# Fitting a nanobody to the helical face of KhpA

A phenylalanine on the first helix is the most distinctive residue of our site, the only aromatic side chain on a surface of aliphatic and polar groups. It belongs to our target, the RNA-binding protein KhpA from Alicyclobacillus.

The target sequence: MEKLIRFLVEAIVDYPQDIQIDAHTIDGGSVTYRLYVHPDDVGKVIGRQGRIVKSLRQILAASAHRQGLRVQLEIEAKR

The starting nanobody: QVQLVESGGGVVQAGGSLRLSCAASGSIDNILVMAWYRQAPGNVRRLVAAIITVNDVANYEDSVRGRFTISRDNAENTVSLQMNSLKPEDTAIYYCNVRQVDDDGIDPYDSWGQGTQVTVSS

A model of the two together, with the target as the first chain:
């Protein structure tokens, strides 16, 4: 899942070198991924009316379903 | 297993226009992103524009916003880049990029075209 998130986000951000992804496994086959991006890229990852992050979540949910997982994606600015 | 065929490059005067096209064939299922990158001499390859196929949302590098338009023809699996108001600094090799997942939906991979030269003369 981390590799897929990186592949998608690299096509969105201006500072791909700042991409950082942390995974946190939760009981019941759930995983939360925290995506850190450059502060100037947060708006690009979210998109107007949340359209970009919604697209990312749709893609990730489909991939996770095939693996029997539930995933959540959280967007954070890299400090 | 995706083959990408690029066309539309060439030499144009500053202020002119070109339209790049990239047709994807072969294993075209599960395409997630179609994109254009460019590489000027002595520089790394950088994103120009991308389109996310689930909802056709486009993203652009700041220097081309308002001048370039990425579009997709779902029926032909073709991505195009309309380049208007071209400047000498747009001179580069332009690469088509397709990002997809395998049939299991697990492993992401990308495919690249051979590149097409765009030269903008003053």
């Amino acid at each position: 899942m981390e590799k897929l998130i990186r592949f998608l986000v690299e096509a969105i951000v201006d500072y791909p070198q700042d991409i950082q992804i942390d995974a946190h496994t939760i009981d019941g086959g759930s995983v939360t991924y925290r995506l850190y991006v450059h502060p100037d890229d947060v708006g690009k990852v979210i998109g107007r009316q949340g359209r970009i992050v919604k697209s990312l979540r749709q893609i990730l949910a489909a991939s996770a379903h095939r693996q029997g997982l539930r995933v959540q994606l959280e967007i954070e600015a890299k400090r | 297993q995706v083959q990408l065929v690029e066309s539309g490059g060439g030499v144009v005067q500053a202020g002119g226009s070109l339209r790049l096209s990239c047709a994807a064939s072969g294993s075209i299922d599960n395409i997630l992103v179609m994109a254009w990158y460019r590489q000027a001499p002595g520089n790394v390859r950088r994103l120009v524009a991308a389109i996310i196929t689930v909802n056709d949302v486009a993203n652009y590098e700041d220097s081309v916003r308002g001048r370039f338009t990425i579009s997709r023809d779902n029926a032909e699996n073709t991505v195009s880049l309309q380049m208007n108001s071209l400047k000498p600094e747009d001179t580069a090799i332009y690469y088509c990029n397709v990002r997809q997942v395998d049939d299991d939906g697990i492993d992401p991979y990308d495919s690249w075209g051979q590149g097409t030269q765009v030269t903008v003369s003053s």

All structures here are models, so every effect on binding is a prediction rather than a measurement. Numbering runs sequentially along each chain, with no antibody scheme, and mutations always belong to the binder.

At the start, binder R99, P108 and D110 in CDR3 gather around that phenylalanine, target F7. CDR1 reaches target L8 and I59, while CDR2 lies against target A11, I12 and the helix bearing I52, S55 and Q58. Each mutant is built on the current lead and compared with it.

## 1. N55Y, D104S, I106L

This mutant is predicted to be neutral, and the starting design stays. In CDR2, Y55 trades a hydrogen bond to target S55 for packing against target K54 and S55. In CDR3, S104 gains a backbone hydrogen bond to target Q67, while L106 keeps its Q67 contact and adds target M1. The gains and the loss may simply cancel.

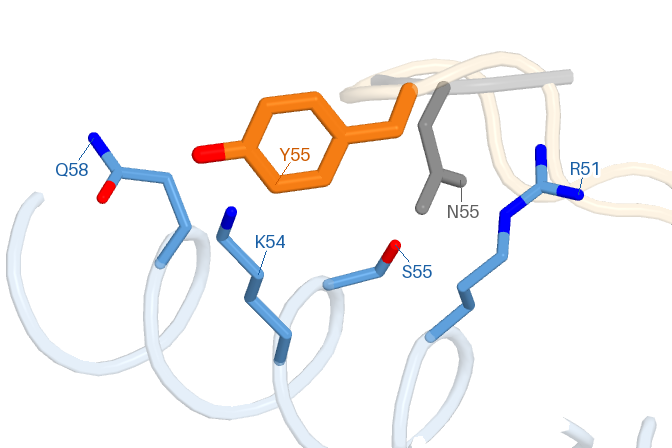
N55Y beside target K54, S55 and Q58, with the old side chain in gray, the new one in orange and target residues in blue. Only one of the repeated predictions is pictured each time, with dashes for its possible hydrogen bonds; the text goes by what most predictions agree on, which may be fewer bonds.

## 2. I52S, N55G, Y109K

The calculation strongly disfavors this set, and yields no reliable pose. Binder I52 had rested on target I52 and S55, and binder N55 had hydrogen-bonded to that same serine. Shrinking both plausibly strips CDR2 of its hold, whereas Y109 had only grazed target F7.

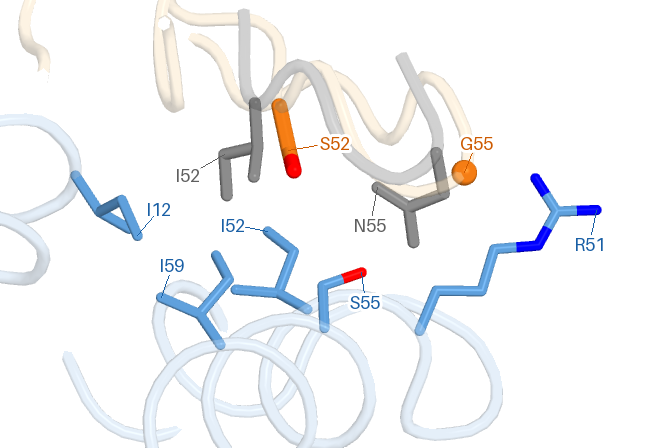
I52S and N55G near target R51, I52 and S55.

## 3. L32F, V57I, I106L

The mutant is inferior by the score, and its placement is uncertain. I106L already appeared in a neutral mutant, so suspicion falls on the other two. Binder L32 sat against target L8 and I59, and V57 against target R51 and I52; larger side chains may crowd either spot.

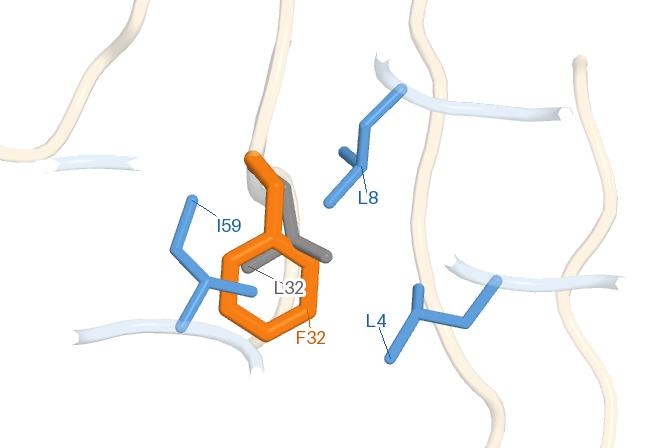
L32F among target L4, L8 and I59.

## 4. A50I, I52L, N55D, D103H

Together these mutations are predicted to be beneficial, and the mutant becomes the current lead. In CDR2, I50 brings more nonpolar surface to target A11, L52 still lies on target I52 and S55, and D55 both hydrogen-bonds to and packs against target S55. H103 finds no lasting partner, but binder D107 gains a salt bridge to target K3. A snugger CDR2 is a reasonable explanation, though no mutation is tested alone.

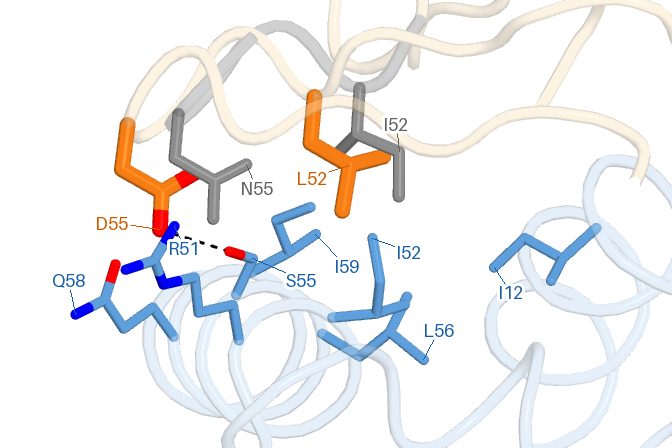
I52L and N55D facing target I52, S55, L56 and Q58.

## 5. V54I, N59A, Y109W

This combination is superior by the score, so all three mutations carry forward. The partners stay the same: binder I54 meets target S55, Q58 and I59, A59 meets target I52, and W109 only brushes target F7. The extra carbon at position 54 may fill space beside target I59, but the contacts do not settle the cause.

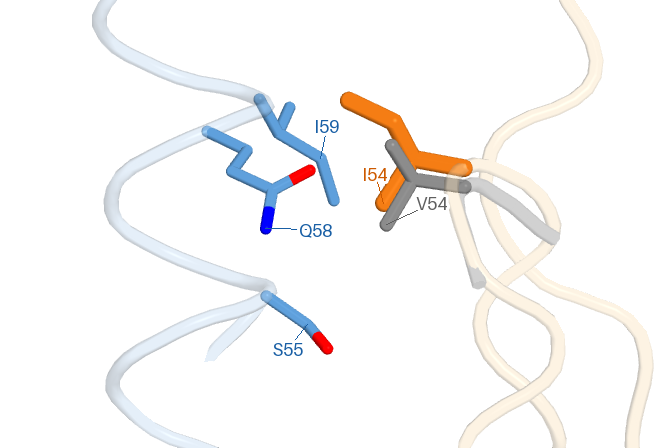
V54I against target S55, Q58 and I59.

## 6. L32I, H103E, I106E

These changes are predicted to be deleterious. Binder I32 keeps target L8 but no longer reaches I59, and E103 gives up the backbone hydrogen bond that H103 makes to target R66 in the current lead. E106 adds a hydrogen bond to target Q67, which apparently does not make up the difference.

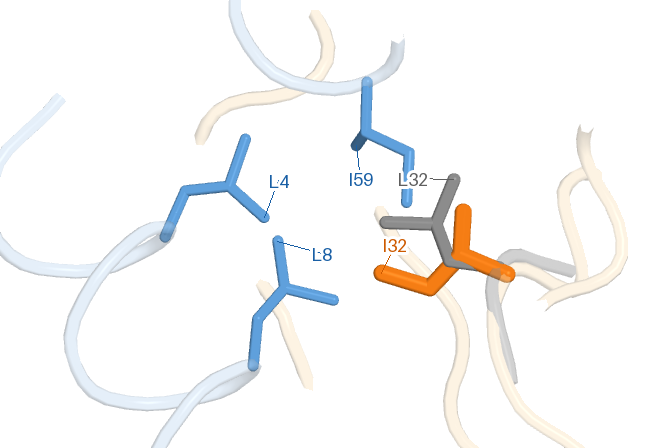
L32I with target L4, L8 and I59.

## 7. I50L, L52V, I54Y

By the score, this mutant is far inferior. Binder L50 moves from target A11 to I12, the shorter V52 loses target I52, and Y54 keeps only target Q58, leaving S55 and I59. Binder I106 also parts from target Q67. All three new side chains can pack against nonpolar groups, so shape seems to matter here as well as greasiness.

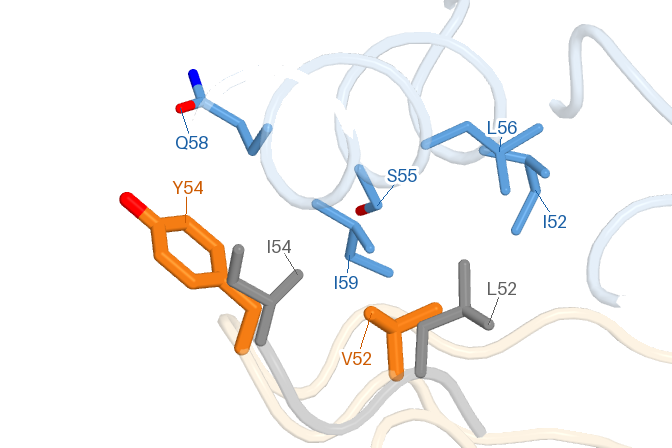
L52V and I54Y along target I52, S55, Q58 and I59.

## 8. I50Y, L52E, R99P, D110Y

This set is heavily disfavored by the calculation, with no dependable pose. It puts a large ring where binder I50 met target A11 and a charge where L52 met target I52. It also disturbs two neighbors of target F7: binder D110, and R99, which hydrogen-bonded to the F7 backbone and packed against F7 and A11. Any of these could be costly.

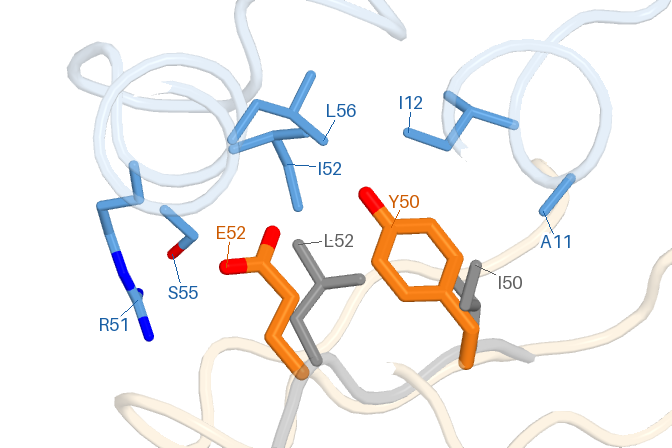
I50Y and L52E near target A11, I12 and I52, with the mutant overlaid on the earlier design's pose.

## 9. V57A, A58M, V101Y

The calculation favors this mutant, which takes over as the current lead. In CDR3, Y101 packs against target L4, which valine was only skimming. In CDR2, A57 eases away from target R51 and I52, and M58 remains marginal.

Elsewhere, binder L52 reaches target L56, D55 adds a hydrogen bond to target Q58, and framework R46 forms a salt bridge with target D14. Binder G105 and I106 let go of target S63 and Q67. The smaller residue at 57 may allow CDR2 to settle more closely.

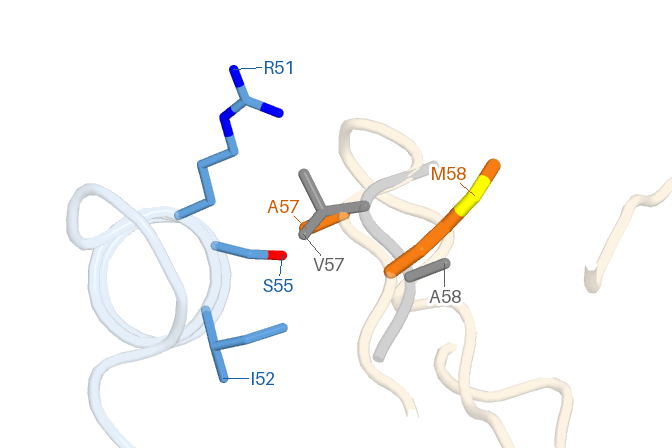
V57A and A58M beside target R51, I52 and S55.

## 10. L32I, D107E, W109V

The predicted effect is beneficial, and this mutant is now the current lead. Binder I32 exchanges target I59 for F7 while keeping L8. E107 loses the salt bridge to target K3, V109 stays at the fringe of target F7, and H103 loses its backbone hydrogen bond to target R66.

The new F7 contact may help, but these losses leave the gain partly unexplained. Notice that L32I also appeared in the disfavored sixth mutant: a group's outcome is not a verdict on each member.

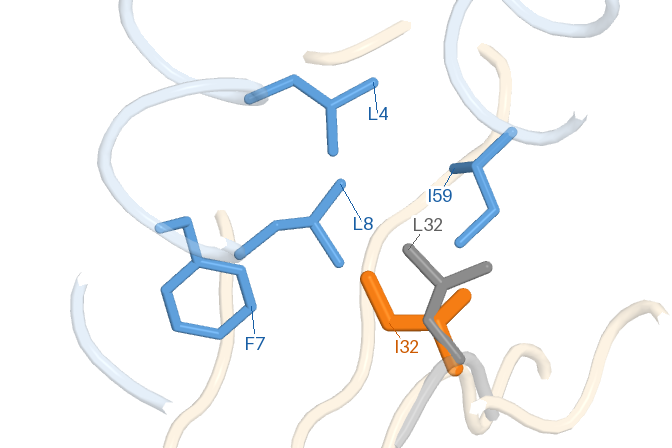
L32I next to target F7, L8 and I59.

## 11. M58I, A59M, R99T, P108E

This mutant is markedly inferior by the score and cannot be placed with confidence. Threonine is probably too short to reproduce R99's hydrogen bond to the target F7 backbone, and glutamate replaces the proline ring that lay on target K3 and F7. In CDR2, M59 adds bulk beside target I52, while position 58 had little contact to lose.

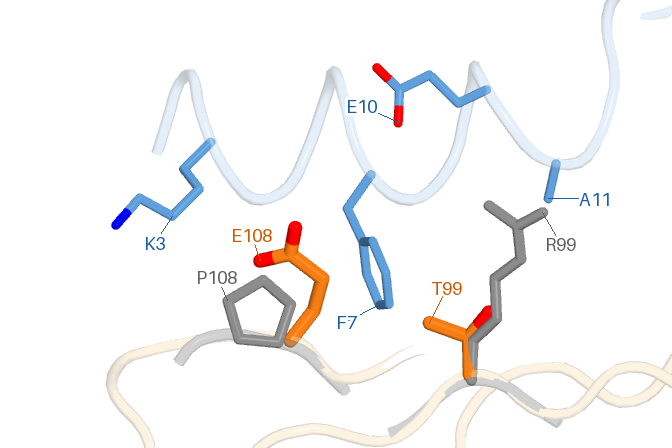
P108E and R99T around target K3, F7 and A11, with the mutant overlaid on the earlier design's pose.

## 12. Y101R, P108I, D110S

These mutations are predicted to be strongly deleterious, and no trustworthy pose emerges. Binder Y101 had covered target L4, P108 had met target K3 and F7, and D110 had leaned on F7. R99 is untouched, which suggests that it cannot hold this helix without its CDR3 neighbors.

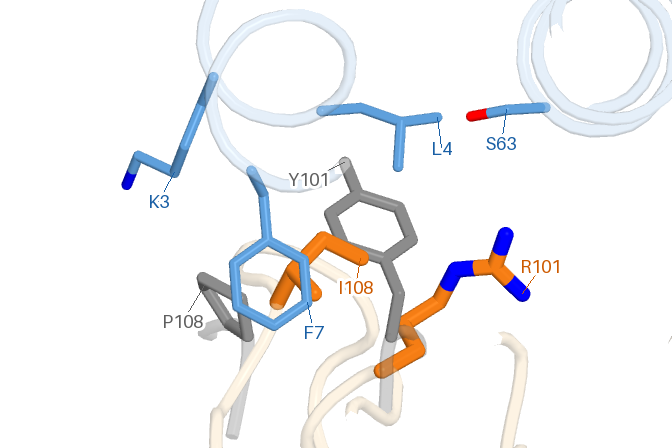
Y101R and P108I near target K3, L4 and F7, with the mutant overlaid on the earlier design's pose.

## 13. I32D, I54F, R99K, V109E

The calculation disfavors this mutant by a wide margin, and the nanobody adopts a different pose. Binder D32 leaves target F7 and L8, F54 leaves target Q58 and I59, and both end up just grazing target R51. K99 and E109 have no stable partner. A carboxylate is a poor match for the F7 and L8 patch, and keeping a positive charge at 99 does not preserve the arrangement.

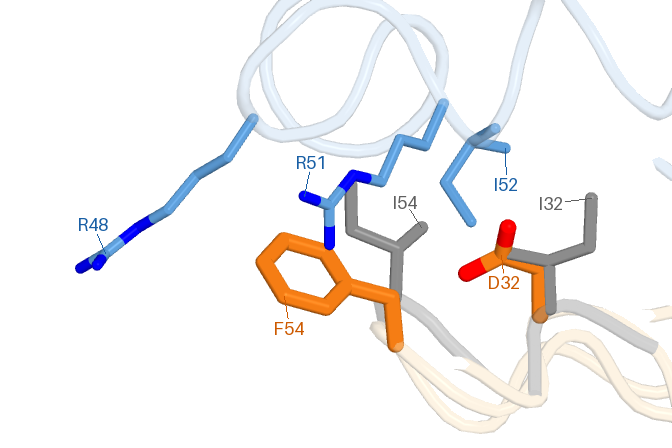
I54F and I32D near target R48, R51 and I52, with the old binder overlaid on the new pose.

## 14. L52I, D55Q, R99V, D104M

Here the score is far inferior, and the pose shifts. Binder V99 still touches target F7 but cannot supply the arginine's hydrogen bond, and M104 forfeits the salt bridge to target R66. Binder I52 loses target L56, while Q55 leaves target S55 for R51, K54 and Q58.

Binder I32 also slides from target F7 and L8 to I59, and framework Y37 loses its hydrogen bond to the target A11 backbone. The new contacts seem a poor exchange for this grip on the first helix.

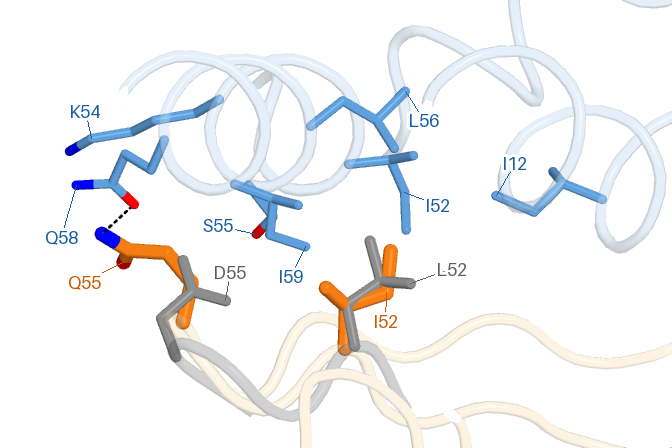
D55Q and L52I beside target I52, K54, S55 and Q58.

## 15. L52W, R99L, V109I

A large deleterious effect is predicted, with no convincing pose. Tryptophan may be too big for the space binder L52 occupied among target I52, S55 and L56. Leucine at 99 offers no side-chain hydrogen bond to the target F7 backbone, while position 109 was only peripheral.

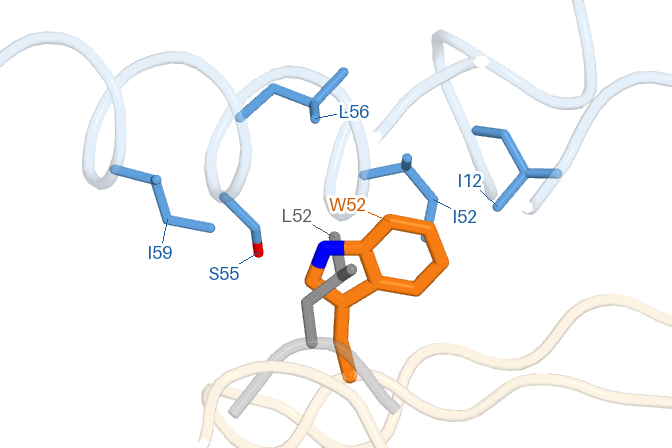
L52W among target I52, S55 and L56.

## 16. I54L, A57Y, Y101W

Although these substitutions keep or add contacts, the mutant is sharply disfavored by the calculation. Binder L54 retains target Q58 and I59, Y57 presses on target R51 and I52, and W101 covers target K3 as well as L4. Yet binder L52 loses target I52 and L56, and D55 stops packing against target S55. Perhaps the bulky Y57 props CDR2 away from the helix.

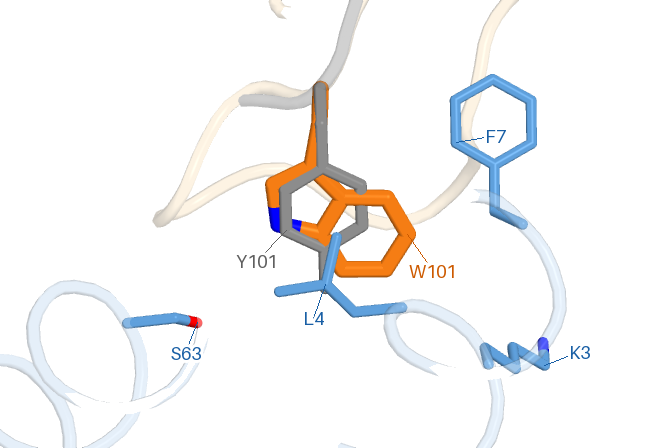
Y101W near target K3, L4 and F7.

## 17. A57D, A59N, R99M

This mutant is far inferior by the score, and the model finds no secure pose. Polar groups replace two binder alanines near target I52, although N59 was present in the starting design. Methionine mimics arginine's long stalk but lacks its hydrogen-bonding tip, so the lost bond to the target F7 backbone is again a likely contributor.

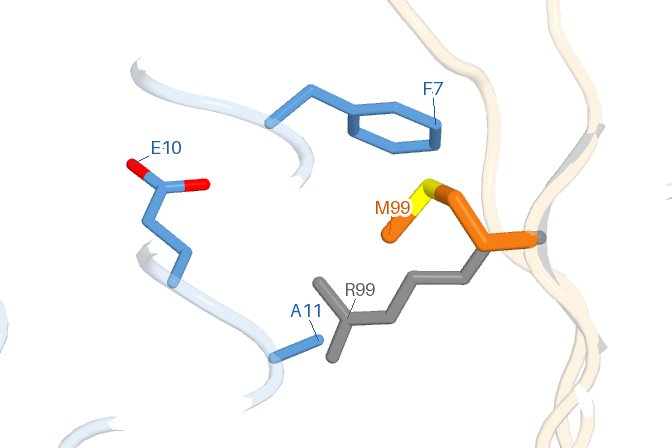
R99M by target F7, E10 and A11, with the mutant overlaid on the earlier design's pose.

## 18. I50F, I54V, I106W

The prediction is strongly deleterious. Binder F50 moves off target A11 onto I12 and I52, while binder L52 loses target I52, suggesting that the ring displaces its neighbor. Binder D55 loses its hydrogen bond to target Q58, and D110 leaves target F7. V54 still meets target S55, Q58 and I59, W106 gains a backbone hydrogen bond to target K3, and Y101 reaches target F7, evidently without compensating.

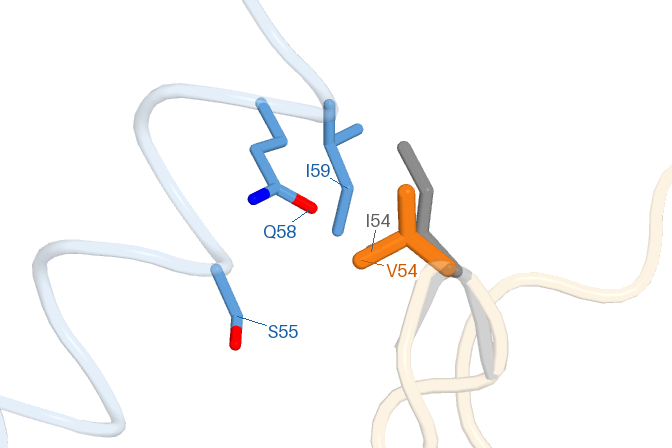
I54V against target S55, Q58 and I59.

## 19. I32R, V33F, I54V, I106E

The calculation weighs heavily against this mutant and gives no reliable pose. In CDR1, arginine brings a charge to where I32 met target F7 and L8, and F33 adds bulk near target L8 and A11. Those look the likelier causes, since V54 has docked in earlier designs and position 106 was only grazing target K3.

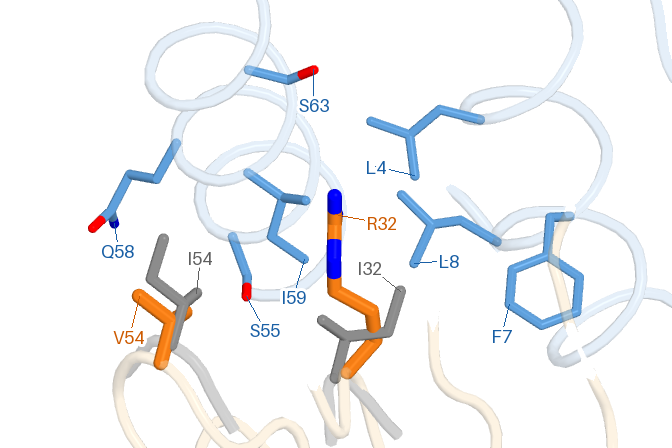
I32R and I54V near target F7, L8, Q58 and I59, with the mutant overlaid on the earlier design's pose.

## What this target wants

The best design is the tenth mutant, which accumulates the mutations of mutants 4, 5, 9 and 10. It is far superior to the start by the score, and its interface is predicted with confidence.

Its sequence: QVQLVESGGGVVQAGGSLRLSCAASGSIDNIIVMAWYRQAPGNVRRLVAIILTIDDAMAYEDSVRGRFTISRDNAENTVSLQMNSLKPEDTAIYYCNVRQYDHDGIEPVDSWGQGTQVTVSS

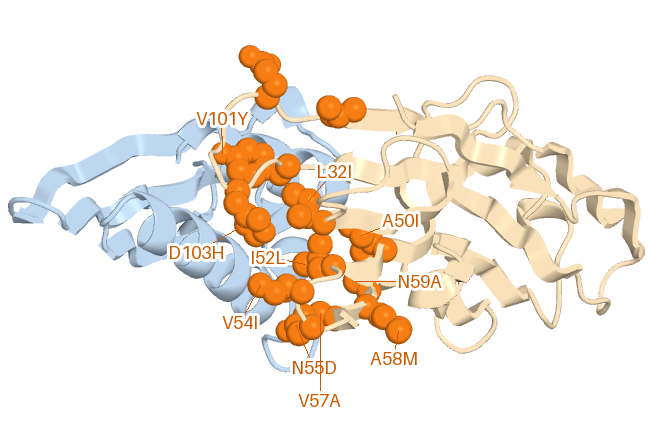
The whole final complex, with the target in pale blue, the binder in pale orange and side chains that differ from the start as orange spheres.

On the first helix, the predictions favor enclosing target F7 with binder I32, R99, P108 and D110, and covering target L4 with Y101. Arginine at 99 supplies both packing and a hydrogen bond to the target backbone. Every mutant that replaces it is far inferior, though each carries other mutations too.

In CDR2, they favor medium aliphatic side chains: I50 on target A11, L52 on target I52, S55 and L56, and I54 on target Q58 and I59. A short polar D55 hydrogen-bonds to target S55 and Q58, and small residues suit binder positions 57 and 59.

Around this core, the modelled salt bridges join binder R46 to target D14 and binder D104 to target R66. Framework Y37 hydrogen-bonds to the target A11 backbone, and L47 rests on target I12.

The predictions argue against charge at binder positions 32 and 52, aromatic bulk at 32, 50, 52, 54 and 57, and new peripheral contacts that cost packing at the center. Because the mutations come in groups, these preferences remain inferences for experiments to test.